# Editing a minibinder against RlpA

The target is the probable endolytic peptidoglycan transglycosylase RlpA from a Saprospiraceae bacterium.

Target sequence: MLYRIFIILTILTSKSCPQQPDFNYYEEGIASYYHDALEGNLTANGEVFTQDKLTAAHRTLPFGTRVLVHRPEVDKSIWVTINDRGPFNYKRIIDLSRSAADSLGMVHDGISDVIIKARVADSHSNVGDD

Starting binder: PPPPPPQPPEPSEEEKKKILEEAEKMVEEGLSPEEAVEEFKRKAEEEGGPDDDYMYKLFYTYFLRIERERQQ

Every structure and change in binding described here is computed by a model, not measured.

## 1. E38D, K57M, Y60R

Predicted affinity falls with E38D, K57M and Y60R, so the starting design remains the incumbent. In the binder's third helix, Lys57 forms salt bridges with target Asp84 and Asp95 and hydrogen-bonds to the Arg85 backbone. Methionine preserves its packing but cannot make these polar links. Binder Arg60 takes over the links to Asp84 and Arg85, apparently without making up the loss. In the second helix, Asp38 still bonds to target Tyr90.

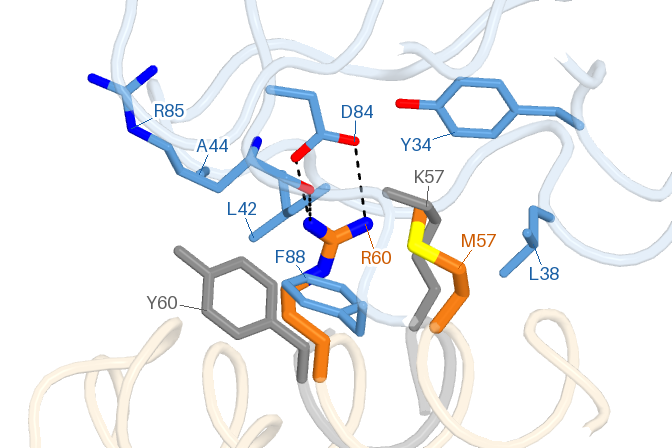
K57M and Y60R near target Tyr34, Asp84, Arg85 and Phe88, with old side chains gray, new ones orange and target residues blue. These views use one predicted model apiece and draw its polar contacts as dashes; some don't hold up in repeat predictions, and the text doesn't count them.

## 2. P3R, P4S, E38F, Y60D

Together, P3R, P4S, E38F and Y60D are predicted to diminish binding sharply, and no reliable complex emerges. Binder Tyr60 normally rests against target Ala44, Arg85 and Phe88. Aspartate would remove that broad surface and bring a negative charge near target Asp84, while binder Phe38 could not hydrogen-bond to Tyr90. Either change may contribute.

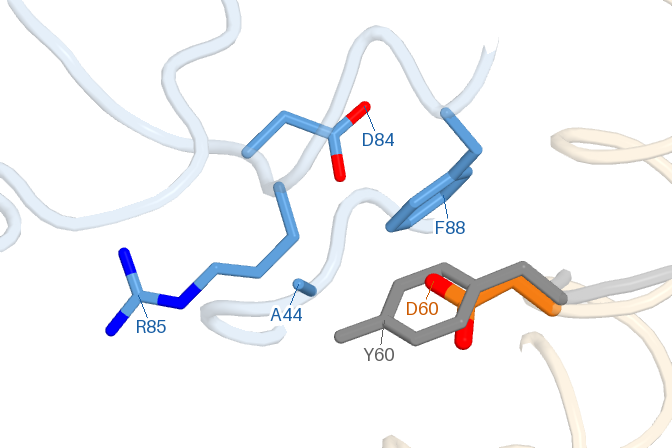
Y60D beside target Ala44, Asp84, Arg85 and Phe88.

## 3. Q7D, P8I, L64S, R68H

The modelled interface deteriorates severely under Q7D, P8I, L64S and R68H. The binder's placement becomes uncertain, leaving only the old contacts as clues. Its loop residues Gln7 and Pro8 lie against target His35, with Gln7 bonding to the backbone on either side. Aspartate is shorter and lacks glutamine's hydrogen-bond donor, and Ser64 offers target Ala44 less nonpolar surface than leucine does.

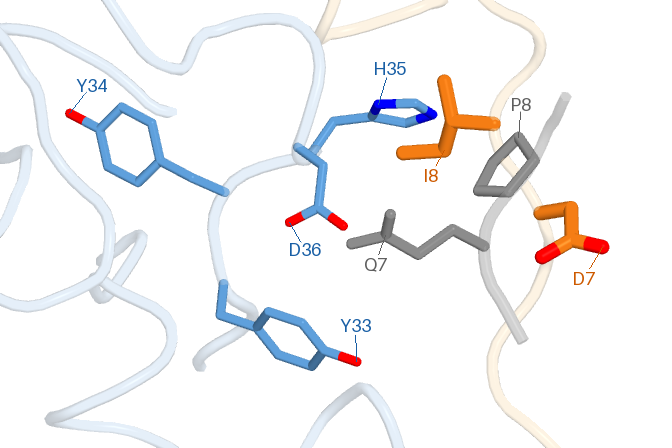
Q7D and P8I alongside the target stretch from Tyr33 to Asp36.

## 4. Q7M, Y56R, R68K

With Q7M, Y56R and R68K, predicted affinity falls steeply and the binder has no dependable position. Methionine cannot reproduce the side-chain hydrogen bonds of binder Gln7. Arginine also puts a flexible, charged group where the ring of binder Tyr56 meets target Phe88, plausibly a poor exchange.

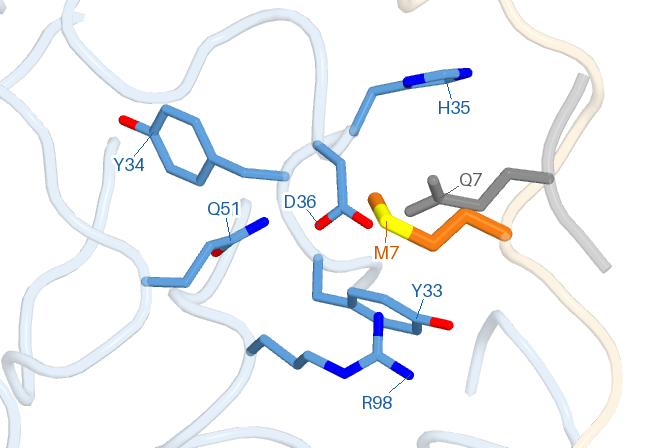
Q7M near target Tyr34, His35 and Asp36.

## 5. S32T, Y54F, T61S

Predicted affinity rises with S32T, Y54F and T61S, and this variant becomes the incumbent. In the third helix, Thr61 leans on target Asn41, whereas the smaller serine hydrogen-bonds to the Leu42 backbone. Binder Phe54 keeps the contact with target His35, suggesting that the tyrosine hydroxyl is dispensable, and Thr32 has no lasting target contact. The new bond may explain the gain, which comes despite binder Lys57 losing its bridge to Asp84, but no edit is tested alone.

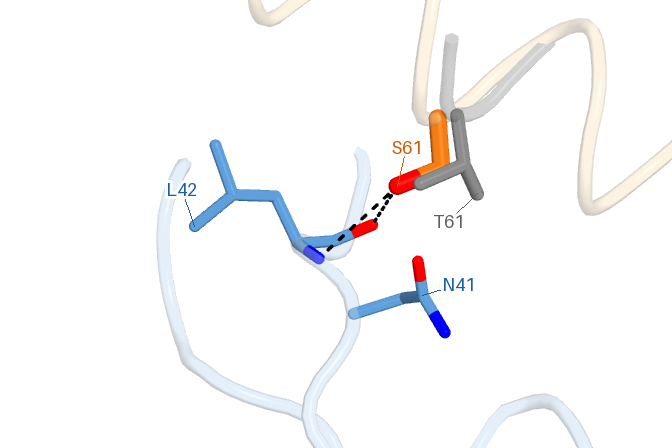
T61S next to target Asn41 and Leu42.

## 6. E10D, D53N, F54S, L58V

The edits E10D, D53N, F54S and L58V bring a large fall in predicted affinity. Binder Asp10 gains a hydrogen bond to target His35, and Asn53 gains one to Asp95. However, the smaller Ser54 and Val58 only graze target His35 and Leu38, respectively, and binder Gln7 and Ser61 lose their bonds to the target backbone. New polar contacts seem unable to offset the looser fit.

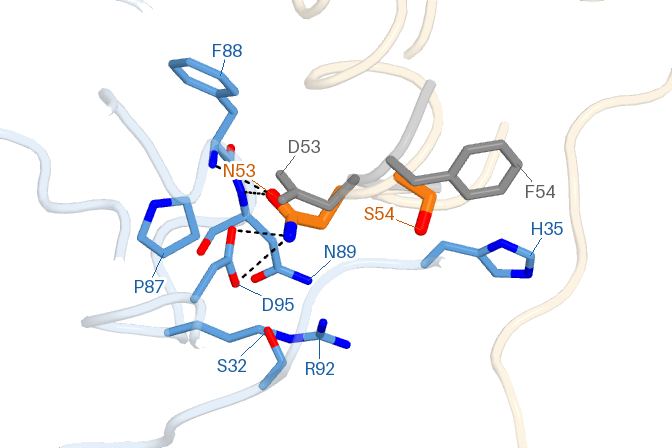
D53N and F54S with target His35, Phe88, Asn89 and Asp95.

## 7. P2E, F54N, R65N

Combining P2E, F54N and R65N is predicted to diminish binding. Binder Glu2 reaches target His108 and Asp53 gains a salt bridge with Arg92, but binder Lys57 loses its bond to the Arg85 backbone. Asn54 still touches target His35, although a small amide probably covers that ring less well than phenylalanine does.

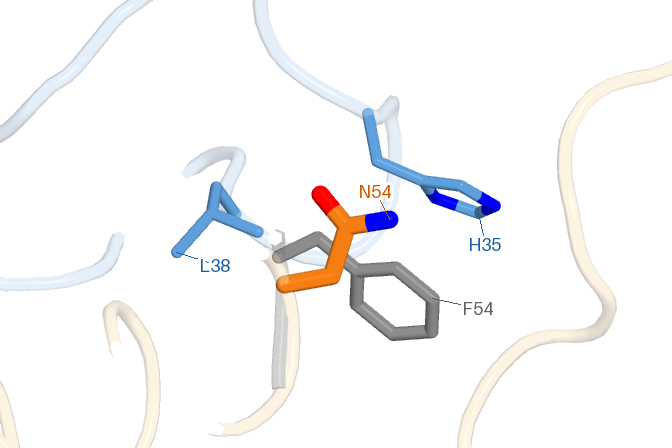
F54N beside target His35 and Leu38.

## 8. D53E, Y60E, S61Q, R65A

Predicted affinity falls sharply for D53E, Y60E, S61Q and R65A, with no trustworthy bound arrangement. Binder Asp53 fits against the target's Pro87–Asn89 loop and bonds to its backbone, much as Ser61 bonds to that of Leu42. Longer side chains may overshoot these partners. Glu60 also replaces a binder ring with an acid near target Asp84.

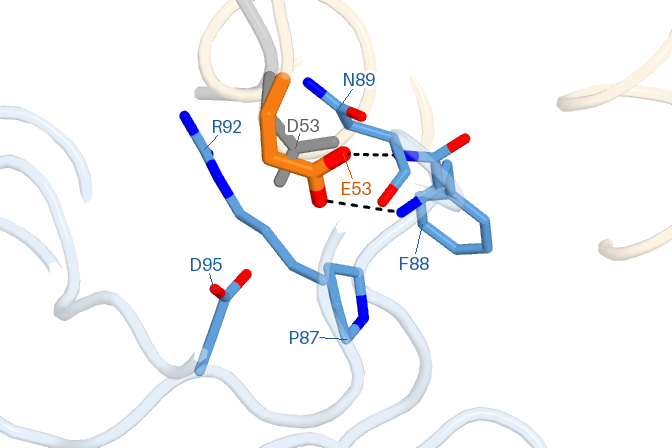
D53E by target Pro87, Phe88, Asn89, Arg92 and Asp95.

## 9. E38K, K57R, Y60K

Under E38K, K57R and Y60K, the modelled interface deteriorates greatly. Binder Arg57 and Lys60 both form salt bridges with target Asp84, which looks attractive. Yet Lys60 gives up tyrosine's packing against target Arg85 and Phe88, Lys38 lets go of Tyr90, and binder Leu58 loses its packing with Leu38. Added charge pairing appears a poor substitute for these contacts.

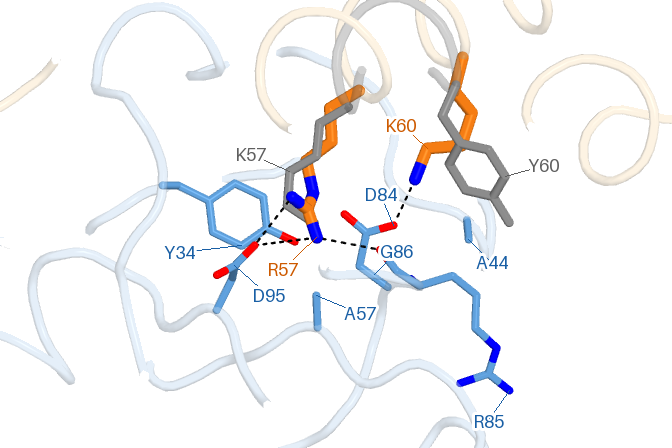
K57R and Y60K among target Tyr34, Ala44, Asp84, Arg85 and Asp95.

## 10. P3I, Y56K, Y60F, R68Y

The variant carrying P3I, Y56K, Y60F and R68Y shows a steep fall in predicted affinity. The contacts explain little of this: binder Lys56 still meets target Phe88, and Phe60 keeps tyrosine's packing partners. The evident loss is at binder position 68, where arginine lies against target Leu42 and tyrosine finds no stable partner.

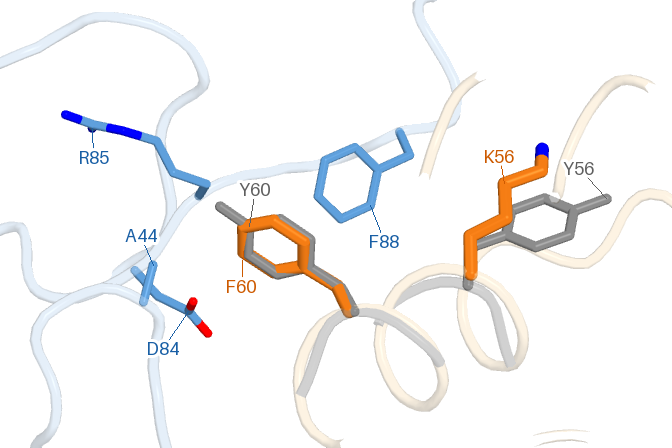
Y60F and Y56K near target Ala44, Arg85 and Phe88.

## 11. P6G, E10P, M26L, M55I

P6G, E10P, M26L and M55I are predicted to boost binding, and all pass into the incumbent. In the binder's opening loop, Glu10 rests on target Ala37, while its replacement merely brushes His35. The other edited positions make no persistent target contact. Effects on loop shape or helix packing are possible, but the contacts do not account for the gain.

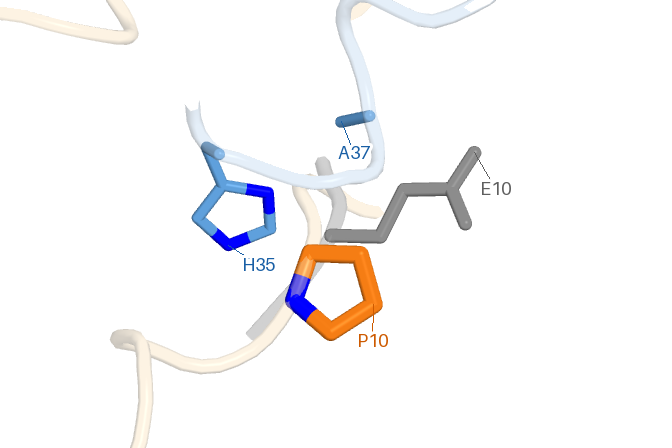
E10P with target His35 and Ala37.

## 12. P10I, K41F, L58S

Predicted affinity falls a long way with P10I, K41F and L58S, and the complex cannot be modelled with confidence. Lys41, in the binder's second helix, donates a hydrogen bond to the backbone of target Phe88, which a phenylalanine side chain cannot do. Binder Leu58 only skims the target in this incumbent, so any cost of serine might also involve the binder's own fold.

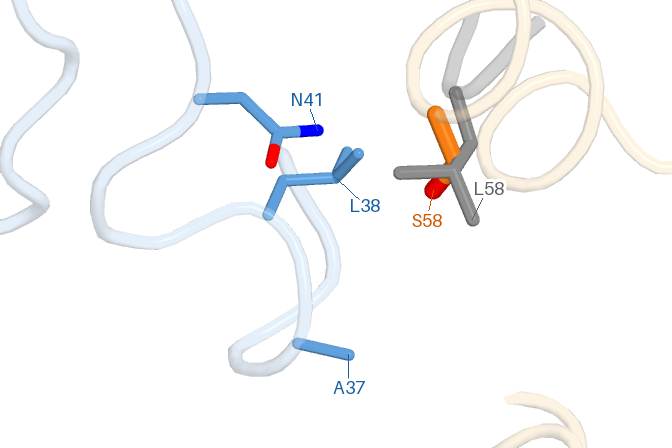
L58S near target Ala37, Leu38 and Asn41.

## 13. V37A, F54L, Y56F, K57I

The set V37A, F54L, Y56F and K57I is predicted to diminish binding greatly, leaving no convincing placement. Binder Lys57 suits its site because its hydrocarbon stem lies along target Tyr34 and Leu38 while its charged tip pairs with Asp95. Isoleucine offers only hydrocarbon. Binder Ala37 and Leu54 also present less surface to target Phe88 and His35, so the cause may be shared.

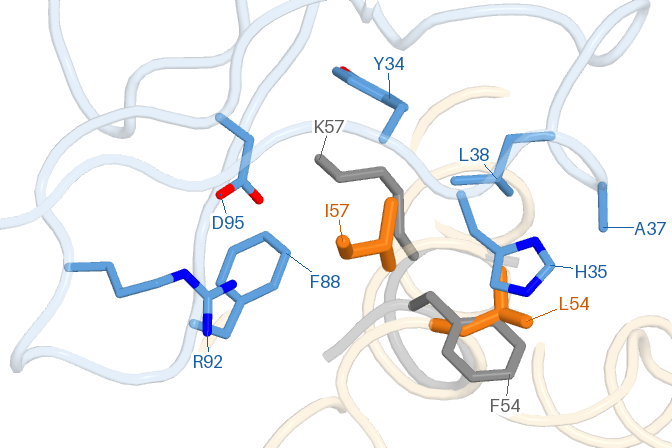
K57I and F54L among target Tyr34, His35, Leu38 and Asp95.

## 14. S12T, E34D, E45K, I66V

The modelled interface improves with S12T, E34D, E45K and I66V, giving a new incumbent. None of these positions consistently touches the target before or after editing. Elsewhere, binder Pro4 and Tyr60 lose their packing against target His108 and Ala44, respectively. The gain is therefore unexplained by contacts, though E45K does make the binder less negative overall.

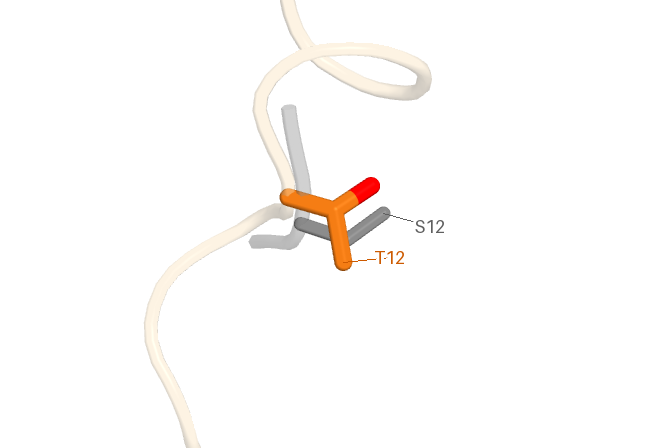
S12T in the binder, with no target residue near enough to show.

## 15. P8E, A44V, D52E

With P8E, A44V and D52E, predicted affinity rises, and the edits are carried forward. Binder Glu8 retains proline's packing and hydrogen bond with target His35, a bond made through the binder's backbone. Nearby contacts shift: binder Gln7 leaves target Tyr34–Asp36 to bond with the backbone of Val107 and His108, and binder Pro5 settles against Ile111. Removing a rigid proline may permit this, although binder Val44 and Glu52 could contribute from outside the interface.

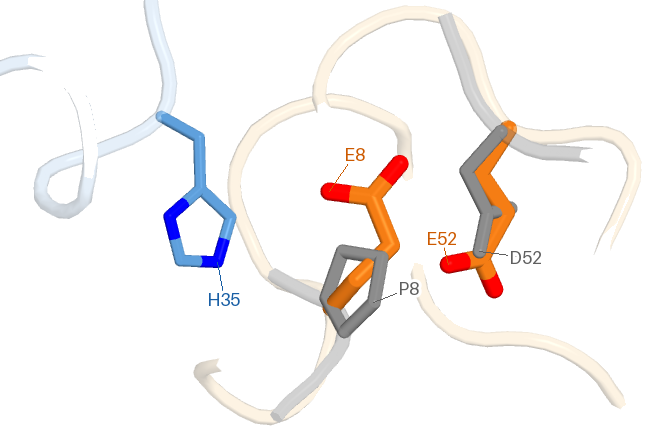
P8E and D52E shown with target His35.

## 16. P4A, D53V, S61N, L64I

A large fall in predicted affinity follows P4A, D53V, S61N and L64I, and the binding geometry is unresolved. Valine cannot make the side-chain bonds from binder Asp53 to the backbone of target Phe88 and Asn89. Further along the helix, the larger Asn61 and differently branched Ile64 may fit poorly against target Leu42 and Ala44.

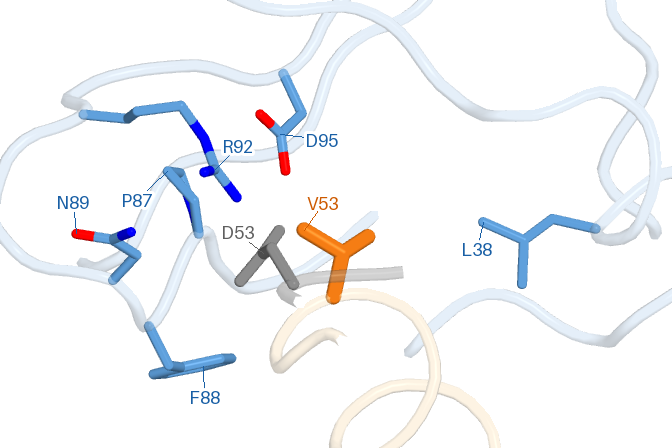
D53V beside target Pro87, Phe88, Asn89 and Asp95.

## 17. P5A, E38Y, Y56G, L64F

The modelled interface deteriorates severely with P5A, E38Y, Y56G and L64F, yielding no credible complex. Alanine trims binder Pro5, which now rests on target Arg92 and Ile111. Gly56 removes a ring from beside target Phe88 and may destabilize the third helix. Bulky rings at binder positions 38 and 64 could also crowd target Tyr90 and Ala44.

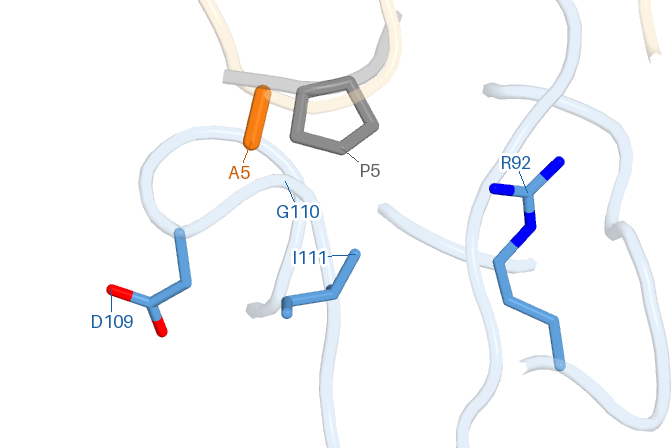
P5A near target Arg92, Asp109, Gly110 and Ile111.

## 18. P10Y, E38F, D53L, R68Q

P10Y, E38F, D53L and R68Q are predicted to diminish binding sharply, with the binder's position left in doubt. Leucine removes the charge that binder Asp53 holds close to target Asp95, but also sacrifices its hydrogen bonds. Binder Phe38 likewise cannot bond to target Tyr90. These losses plausibly outweigh any relief from repulsion.

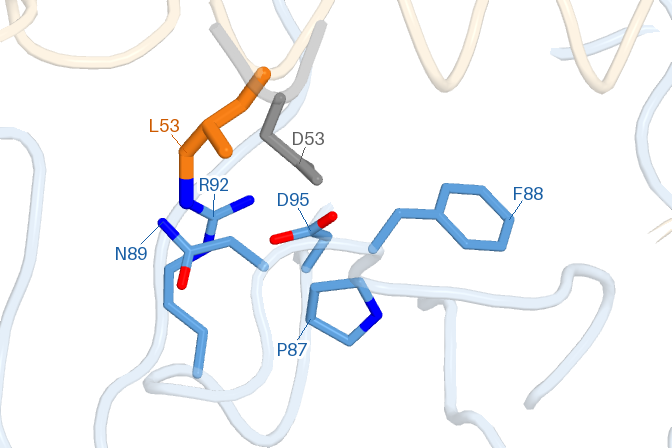
D53L with target Pro87, Phe88, Asn89, Arg92 and Asp95.

## The resulting design

Variant 15 is the best overall, combining its own edits with those of variants 5, 11 and 14. Its complex is confidently modelled, and its predicted affinity is far above that of the starting design.

Final binder: PPPPPGQEPPPTEEEKKKILEEAEKLVEEGLTPDEAVEEFKRKVKEEGGPDEDFIYKLFYSYFLRVERERQQ

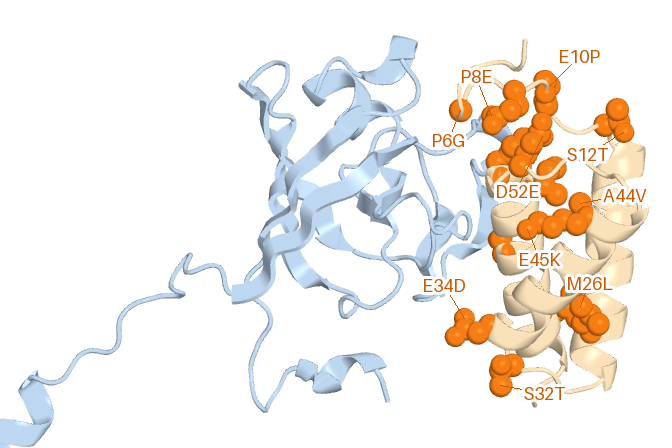
The whole final complex, with the target pale blue, the binder pale orange and side chains that differ from the start as orange spheres.

## What this target wants

Because edits always come in groups, preferences at individual positions are inferences. The predictions favor a binder that surrounds target Phe88 with nonpolar surface from Val37, Tyr56 and Tyr60. Polar side chains secure the same region: a short acid at binder position 53 and lysine at 41 bond to the target backbone, glutamate at 38 reaches Tyr90, and lysine at 57 engages Asp95 and the Arg85 backbone.

Around this core, the predictions favor an aromatic ring at binder position 54 against target His35 and a small hydroxyl-bearing residue at 61 for the Leu42 backbone. Leucine at 64 and arginine at 68 cover target Ala44 and Leu42. Room for change lies mostly in the binder's opening loop and away from the interface.

The predictions argue against replacing binder Tyr56 or Tyr60 with charged residues, making positions 53 or 57 hydrophobic, shrinking 54 or enlarging 61. Variants that gain a salt bridge while giving up established packing or hydrogen bonds consistently have lower predicted affinity.